User: The target is a nuclear transport factor 2 family protein from Flavobacteriaceae: MTAKEDFLRKFNEAYAKSDTDFLIAHVTNDIEWTIYGDKTISGIQDFKTAVEKMKSQAKVVLKLDQIITHGKTAAVNGMIKMTGNGKTSTYAFADIYILSGFKNPKVKQMKSYLIKIGNDEK

The starting nanobody, numbered sequentially, is: DVQLVESGGGLVQPGGSLRLSCAASGRTFSKYAYGWFRQAPGKEREFVVAISGGGGTNDAVSLEGRFTISRDNAKNTVYLQINSLRPEDTAVYYCASVWNTFLFLLEFDDNYDYWGQGTLVTVSS

Co-folded model of the target and the binder:
């Protein structure tokens, strides 16, 4: 497992653990987070607001599948289960990353593709 | 504060179509997200469809794509188009809104800050 793969695993697990301090510490000041079909979040202040709001609005369970790295780019895919008010929805996701170099990497760009695959009825 | 007023409900025949409107009052920015929920008699309120400030949509898979949300930011109005109406679509339909929230969180009713009073849709049996 490369240092980039280990970083990406920790970064994605921080979403599932709602470790917003880790997330904020590991993006660049000019972070661009595009969620296709939804919105683009630009800059660290908007990123902070977004992840803090997400922490308060749903419980997220993440299952990582593949982590692929090449230079400063990476791809991660997997499954997300989101639970609120006794209902669970499942999404497949893929994220494309641009990292800020190699030593102590930070996420400079993230492009997220989410596909809803079903609701788990309670 | 946002006030939401639904309209367009009524009695319809099975197989028909209906368009509901949700007028939003107060200061409205394109960054508000909106959702439609419904509550049939004796049932829990359920998610129908939502639209983000950016125009992306998220709909309940069980409704088979028969429900389409749209928005007109110039009129501060959100619409729900209901096609191929069935008797089980009989419910009170509610419009809801929330500021600056991810599309994938909009299916959960606890994430909405503002709610309309609802409009009744009755599909004859």
């Amino acid at each position: 497992m490369t240092a980039k793969e280990d970083f990406l695993r920790k970064f994605n697990e921080a979403y599932a653990k709602s470790d917003t301090d880790f997330l904020i510490a590991h993006v660049t000041n000019d972070i661009e987070w595009t969620i296709y079909g939804d919105k683009t979040i630009s800059g660290i202040q908007d990123f902070k607001t977004a992840v803090e709001k997400m922490k308060s609005q749903a419980k997220v369970v993440l299952k990582l599948d593949q982590i692929i790295t090449h230079g400063k780019t990476a791809a991660v895919n997997g499954m997300i289960k989101m639970t609120g008010n006794g209902k669970t929805s499942t999404y497949a996701f893929a994220d494309i990353y641009i990292l800020s170099g190699f030593k102590n990497p930070k996420v400079k760009q993230m492009k997220s593709y989410l596909i809803k695959i079903g609701n788990d009825e309670k | 504060d946002v006030q939401l007023v639904e309209s367009g409900g009524g009695l319809v025949q099975p197989g028909g179509s209906l368009r509901l409107s949700c007028a939003a009052s107060g200061r409205t920015f394109s960054k508000y997200a909106y959702g439609w929920f419904r509550q049939a008699p004796g049932k829990e309120r359920e998610f129908v469809v939502a639209i983000s400030g950016g125009g992306g949509t998220n709909d309940a898979v069980s409704l088979e794509g028969r429900f389409t949300i749209s928005r007109d930011n110039a009129k501060n109005t959100v619409y729900l188009q209901i096609n191929s109406l069935r008797p089980e679509d009989t419910a009170v339909y509610y419009c809801a809104s929330v500021w600056n929230t991810f599309l994938f969180l909009l299916e959960f009713d606890d994430n909405y800050d503002y709610w309309g009073q609802g409009t009744l849709v009755t599909v004859s049996s």

All structures and binding changes here are computed, with none confirmed by measurement.

Does the binder substitution F108M enhance affinity, reduce it or leave it alone?

Reply: It greatly reduces predicted affinity. In CDR3, Phe108 lies against target Met82, Thr83 and Gly84. Methionine keeps Met82 and reaches Ser89 but leaves the others, suggesting that the flat ring covers this strand better.

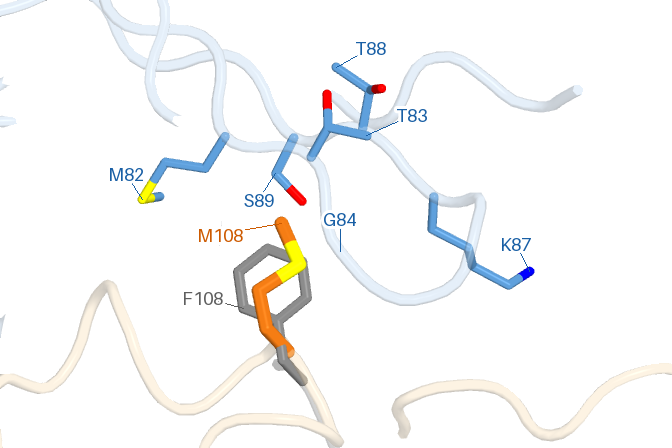
F108M near target Met82, Gly84 and Ser89, with the old side chain gray, the new one orange and the target blue. In every panel, a dashed line is a polar contact in that particular model; the text counts only contacts that most of the models share.

User: Would T101R, L103V, F108Y and D110E hurt the starting design's binding?

Reply: Yes, they are predicted to hurt. Binder Arg101 trades a backbone hydrogen bond to target Lys39 for contact with Lys53. That may outweigh the new bonds from binder Tyr108 and Glu110 to target Met82 and Asn85.

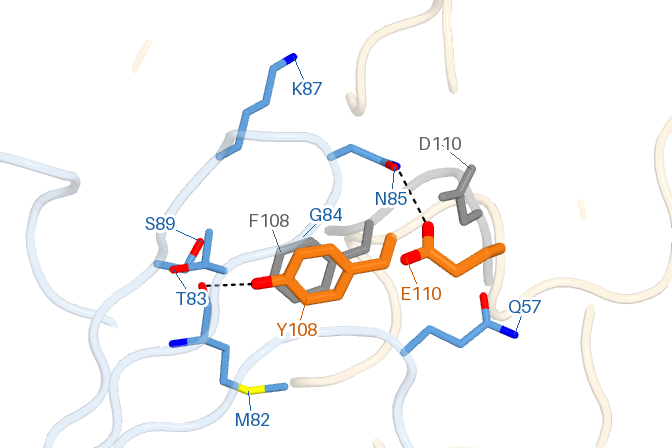
F108Y and D110E near target Gln57, Met82 and Asn85.

User: Characterise the effect of E107P.

Reply: Very unfavourable in the prediction. CDR3's Glu107 hydrogen-bonds to target Ser89 and forms a salt bridge with Lys116. Proline cannot replace either interaction and may distort the loop, though the variant cannot be placed reliably.

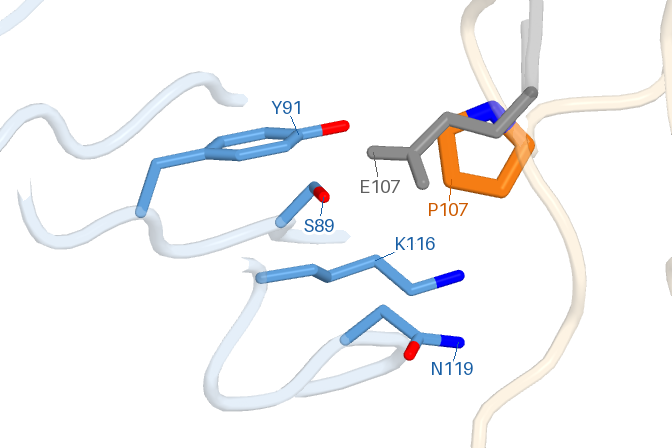
E107P near target Ser89, Tyr91 and Lys116.

User: If V98W, E107K and D109S were the only differences, would binding stay the same?

Reply: No, it is expected to fall sharply. The binding arrangement is uncertain, but binder Lys107 could repel target Lys116, and replacing binder Asp109 risks its hydrogen bond to target Asn85.

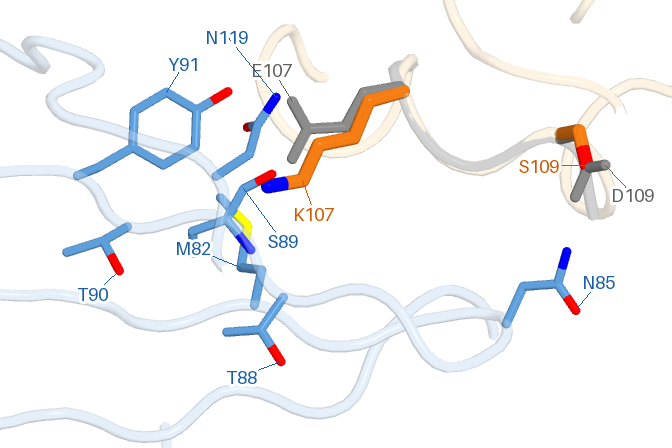
E107K and D109S, overlaid on the earlier design's pose, near target Asn85 and Ser89.

User: How would you classify E107A, F108W, D110N and N111R together?

Reply: As strongly affinity-reducing in the prediction, with no dependable structure. Alanine removes the binder's charge partner for target Lys116, a plausible cost that cannot be separated from the other substitutions.

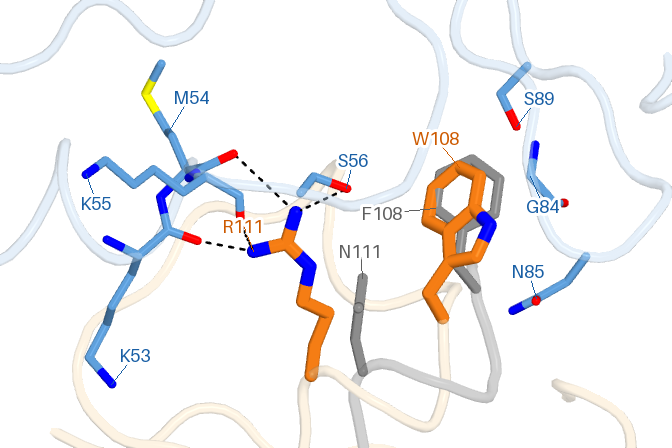
F108W and N111R near target Lys53, Gly84 and Asn85.

User: Would W99F, F104R and F108W weaken binding?

Reply: No, likely no real effect, so the starting design stays. Binder Arg104 keeps target Tyr91 and Leu114, leaves Met54 and Met82, and hydrogen-bonds to Tyr15. Binder Trp108 extends to target Ala58 and Lys87, so gains and losses may cancel.

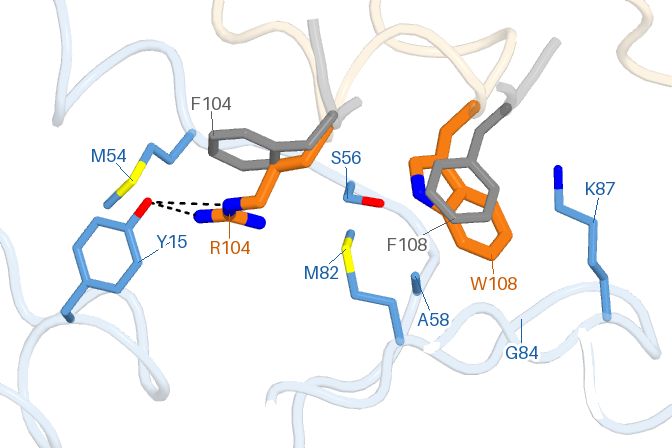
F104R and F108W near target Tyr15, Met82 and Lys87.

User: What is the effect of N100F, T101S, F108M and N111T?

Reply: Favourable: predicted binding improves, and all four carry forward. Binder Asn100 hydrogen-bonds to target Lys39, whereas Phe100 rests against Lys39, Ala50 and Lys53, whose hydrocarbon portions suit a ring. Framework Glu46 also gains a salt bridge to target Lys87. No substitution earns sole credit, and F108M, harmful alone, may be tolerated or outweighed here.

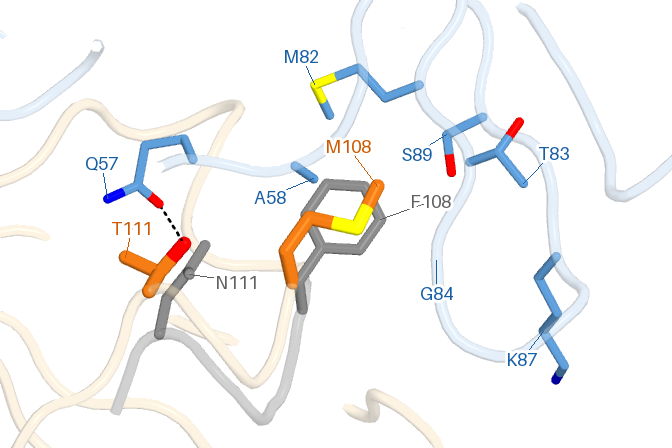
F108M and N111T near target Gln57, Met82 and Thr83.

User: With only N58E, F104Y and L105Y added to this design, would binding be unchanged?

Reply: No, modelled binding drops steeply. CDR2's Glu58 pairs with target Lys116, but the binder shifts, and its Asp59 and Val61 lose that lysine. Binder Tyr104 leaves target Leu114 and binder Tyr105 leaves target Met54, perhaps because the larger side chains fit poorly.

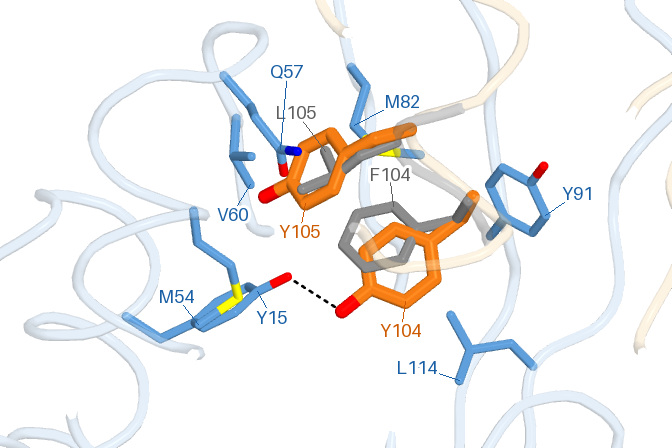
F104Y and L105Y near target Met54, Tyr91 and Leu114.

User: Classify D110S for affinity.

Reply: Affinity-enhancing, by prediction, and it joins the best design so far. CDR3's Asp110 only grazes target Ser56 and Gln57, while serine hydrogen-bonds to the Gln57 backbone. A hydroxyl can donate to a backbone carbonyl as a carboxylate cannot, which probably explains the gain.

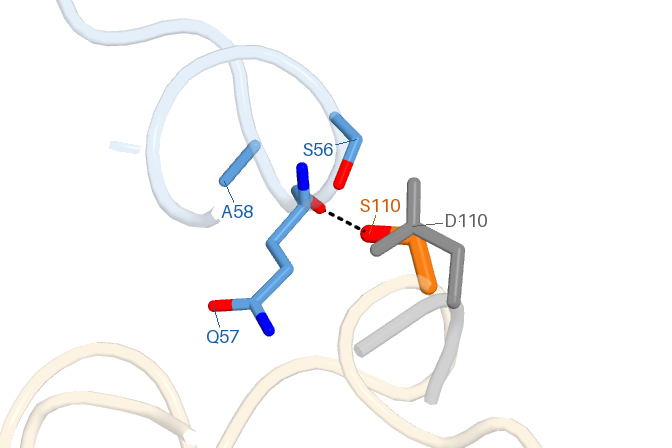
D110S near target Ser56, Gln57 and Ala58.

User: Would L103M hurt how the binder sticks?

Reply: Yes, it is predicted to hurt badly. Both residues touch target Asp38 and bond to it through their backbone. Binder Trp99 loses target Thr49, but the contacts do not explain so large a drop.

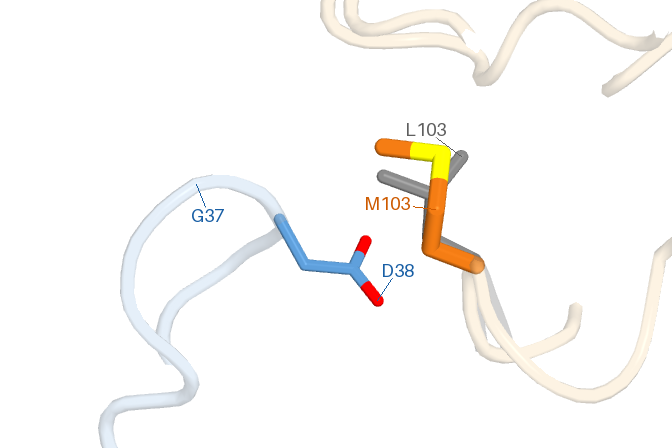
L103M near target Gly37 and Asp38.

User: Characterise F102V, M108S, S110A and T111Q together.

Reply: Unfavourable: computed binding suffers. Binder Phe102 nestles among target Trp33, Ile35, Ile41, Ala50 and Met54, and valine reaches only Ile35, probably underfilling this hydrophobic pocket. Binder Ser108 and Ala110 also give up contact with target Met82 and the Gln57 bond, respectively.

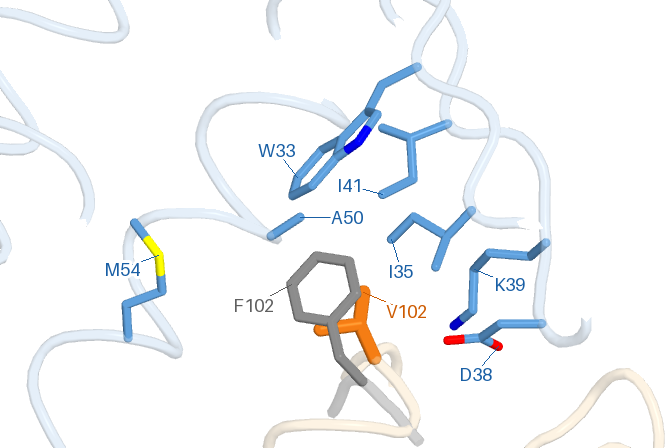
F102V among target Trp33, Ile35, Ile41 and Met54.

User: If D59S, W99M, F100L and D109G were the only changes, would binding hold steady?

Reply: No, a large decrease is predicted. Binder Leu100 moves toward target Asp46 and Thr49, leaving the lysines that the ring covers. Hydrogen bonds from binder positions 59 and 109 to target Lys116 and Asn85 also vanish, so the cost may be shared.

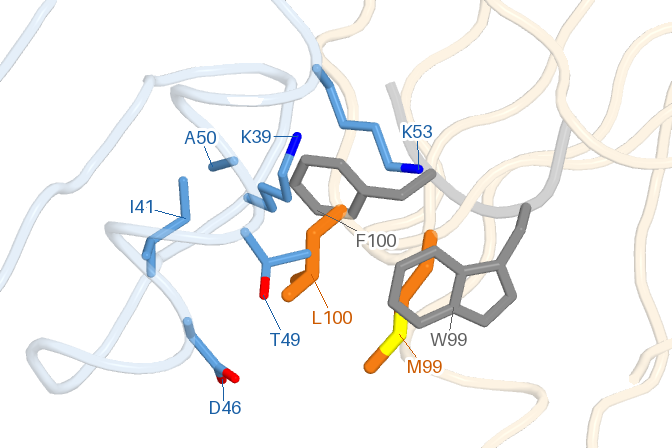
F100L and W99M near target Asp46, Thr49 and Lys53.

User: Where do D59V, F100W and S101Y fall: enhancing, reducing or neutral?

Reply: Strongly reducing for predicted affinity. Binder Trp100 keeps the phenylalanine's contacts, but Tyr101 loses the serine's bond to target Gln57. In CDR2, Val59 and Asn58 both let go of target Lys116, suggesting that this loop's grip matters.

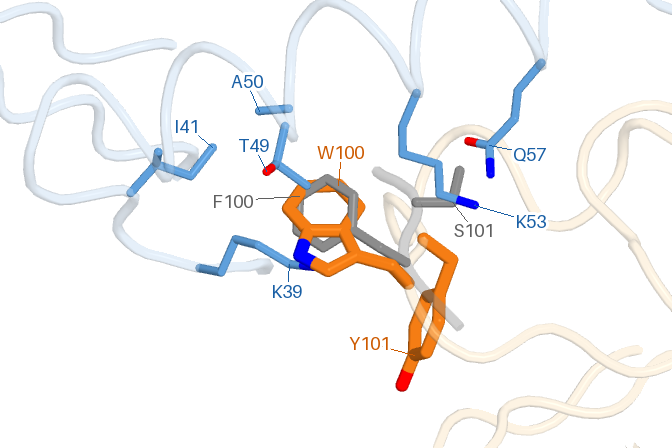
F100W and S101Y near target Lys39, Lys53 and Gln57.

User: Would G56S, D59S and W99E harm binding?

Reply: No, they are expected to help, and all three are kept. Binder Gly56 only brushes target Gly37, whereas serine hydrogen-bonds to its backbone, possibly steadying CDR2. Binder Ser59 retains the backbone bond to target Lys116, and binder Glu99 gives up target Thr49. This round does not isolate their contributions.

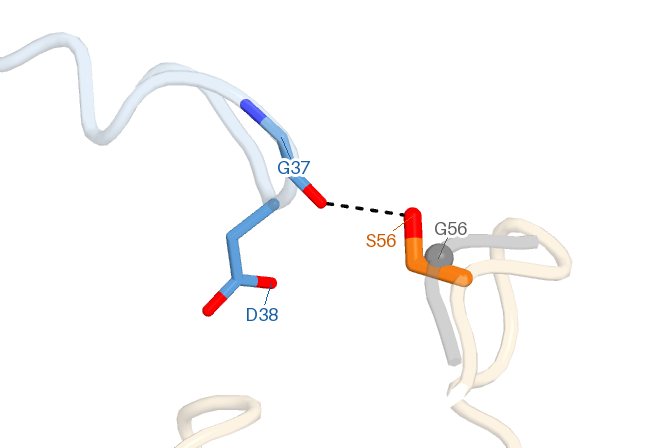
G56S near target Gly37 and Asp38.

User: What effect do F100D, S101E, M108F and D109E have?

Reply: A very unfavourable one on modelled binding. Binder Asp100 and Glu101 form salt bridges with target Lys39 and Lys53, but the ring's packing at 100 disappears, and binder Glu109 loses the bond to target Asn85. Exposed charge pairs may be poor compensation.

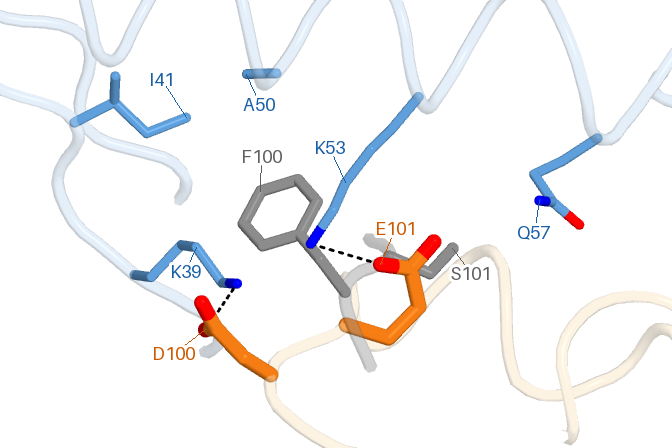
F100D and S101E near target Lys39, Ile41 and Lys53.

User: Would binding stay level with just S59D, S101D, F104Y and L105I?

Reply: No, it is predicted to fall a long way. Binder Asp101 gains a salt bridge to target Lys39 but loses Gln57, and binder Ile105 loses target Met54, perhaps through its different branching. Binder Tyr104 keeps the same neighbours, leaving its role unclear.

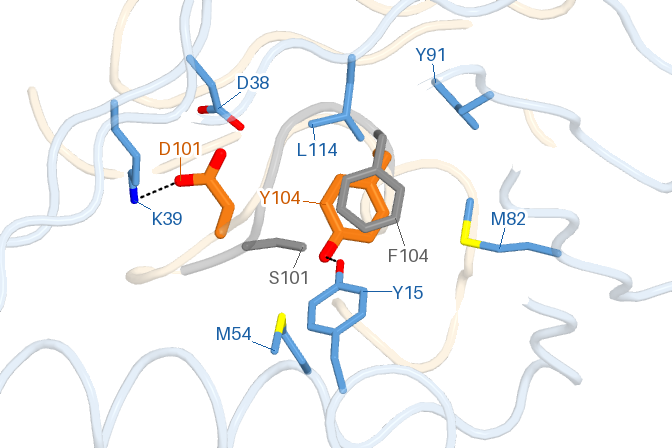
F104Y and S101D near target Lys39, Met82 and Tyr91.

User: Classify the variant with S59K, L103I, F104Y and E107M.

Reply: Markedly affinity-reducing, as computed. Binder Met107 still touches target Ser89 and Tyr91 but loses the glutamate's hydrogen bonds to them and its salt bridge to Lys116. Binder Lys59 loses its backbone bond to that same lysine, possibly through charge repulsion.

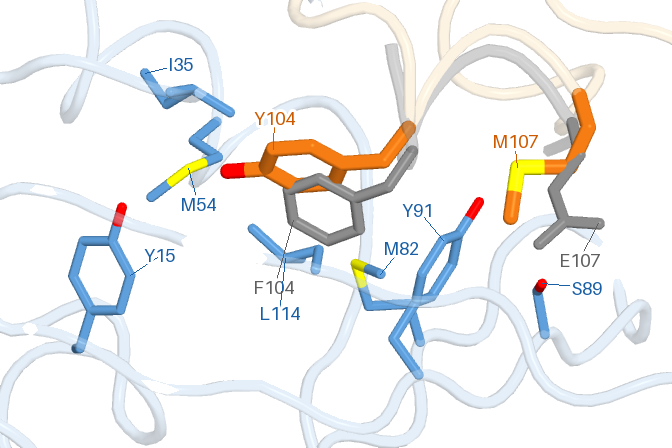
F104Y and E107M near target Ser89, Tyr91 and Leu114.

User: Which design is best overall?

Reply: The one carrying G56S, D59S, W99E, N100F, T101S, F108M, D110S and N111T, predicted to bind far better than the start: DVQLVESGGGLVQPGGSLRLSCAASGRTFSKYAYGWFRQAPGKEREFVVAISGGGSTNSAVSLEGRFTISRDNAKNTVYLQINSLRPEDTAVYYCASVEFSFLFLLEMDSTYDYWGQGTLVTVSS

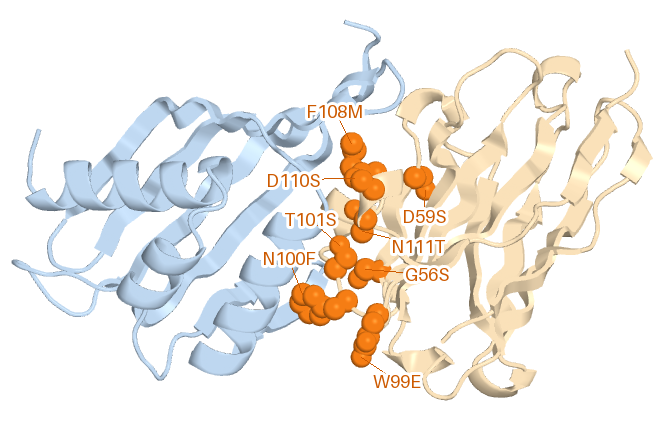
The final complex, with the target pale blue, the binder pale orange and side chains that differ from the start as orange spheres.

User: What does this target want from a binder?

Reply: The predictions favour a hydrophobic CDR3 core. Binder Phe102 fills the pocket around target Trp33, and binder Phe100 lies against target Lys39, Ala50 and Lys53. Binder Phe104 covers target Met82, Tyr91 and Leu114, with leucines favoured on either side at binder positions 103 and 105.

Around that core, they favour glutamate at 107 for target Ser89, Tyr91 and Lys116, supported by CDR2's Asn58 and the backbone of residue 59. Short polar side chains suit the rim: binder Ser56 for target Gly37, binder Ser101 and Ser110 for target Gln57, and binder Asp109 for target Asn85.

They argue against replacing the binder's Glu107, shrinking its Phe100 or Phe102, putting methionine at 103, or trading packing for salt bridges. Tyrosine at 104 is also suspect, though it appears only alongside other substitutions.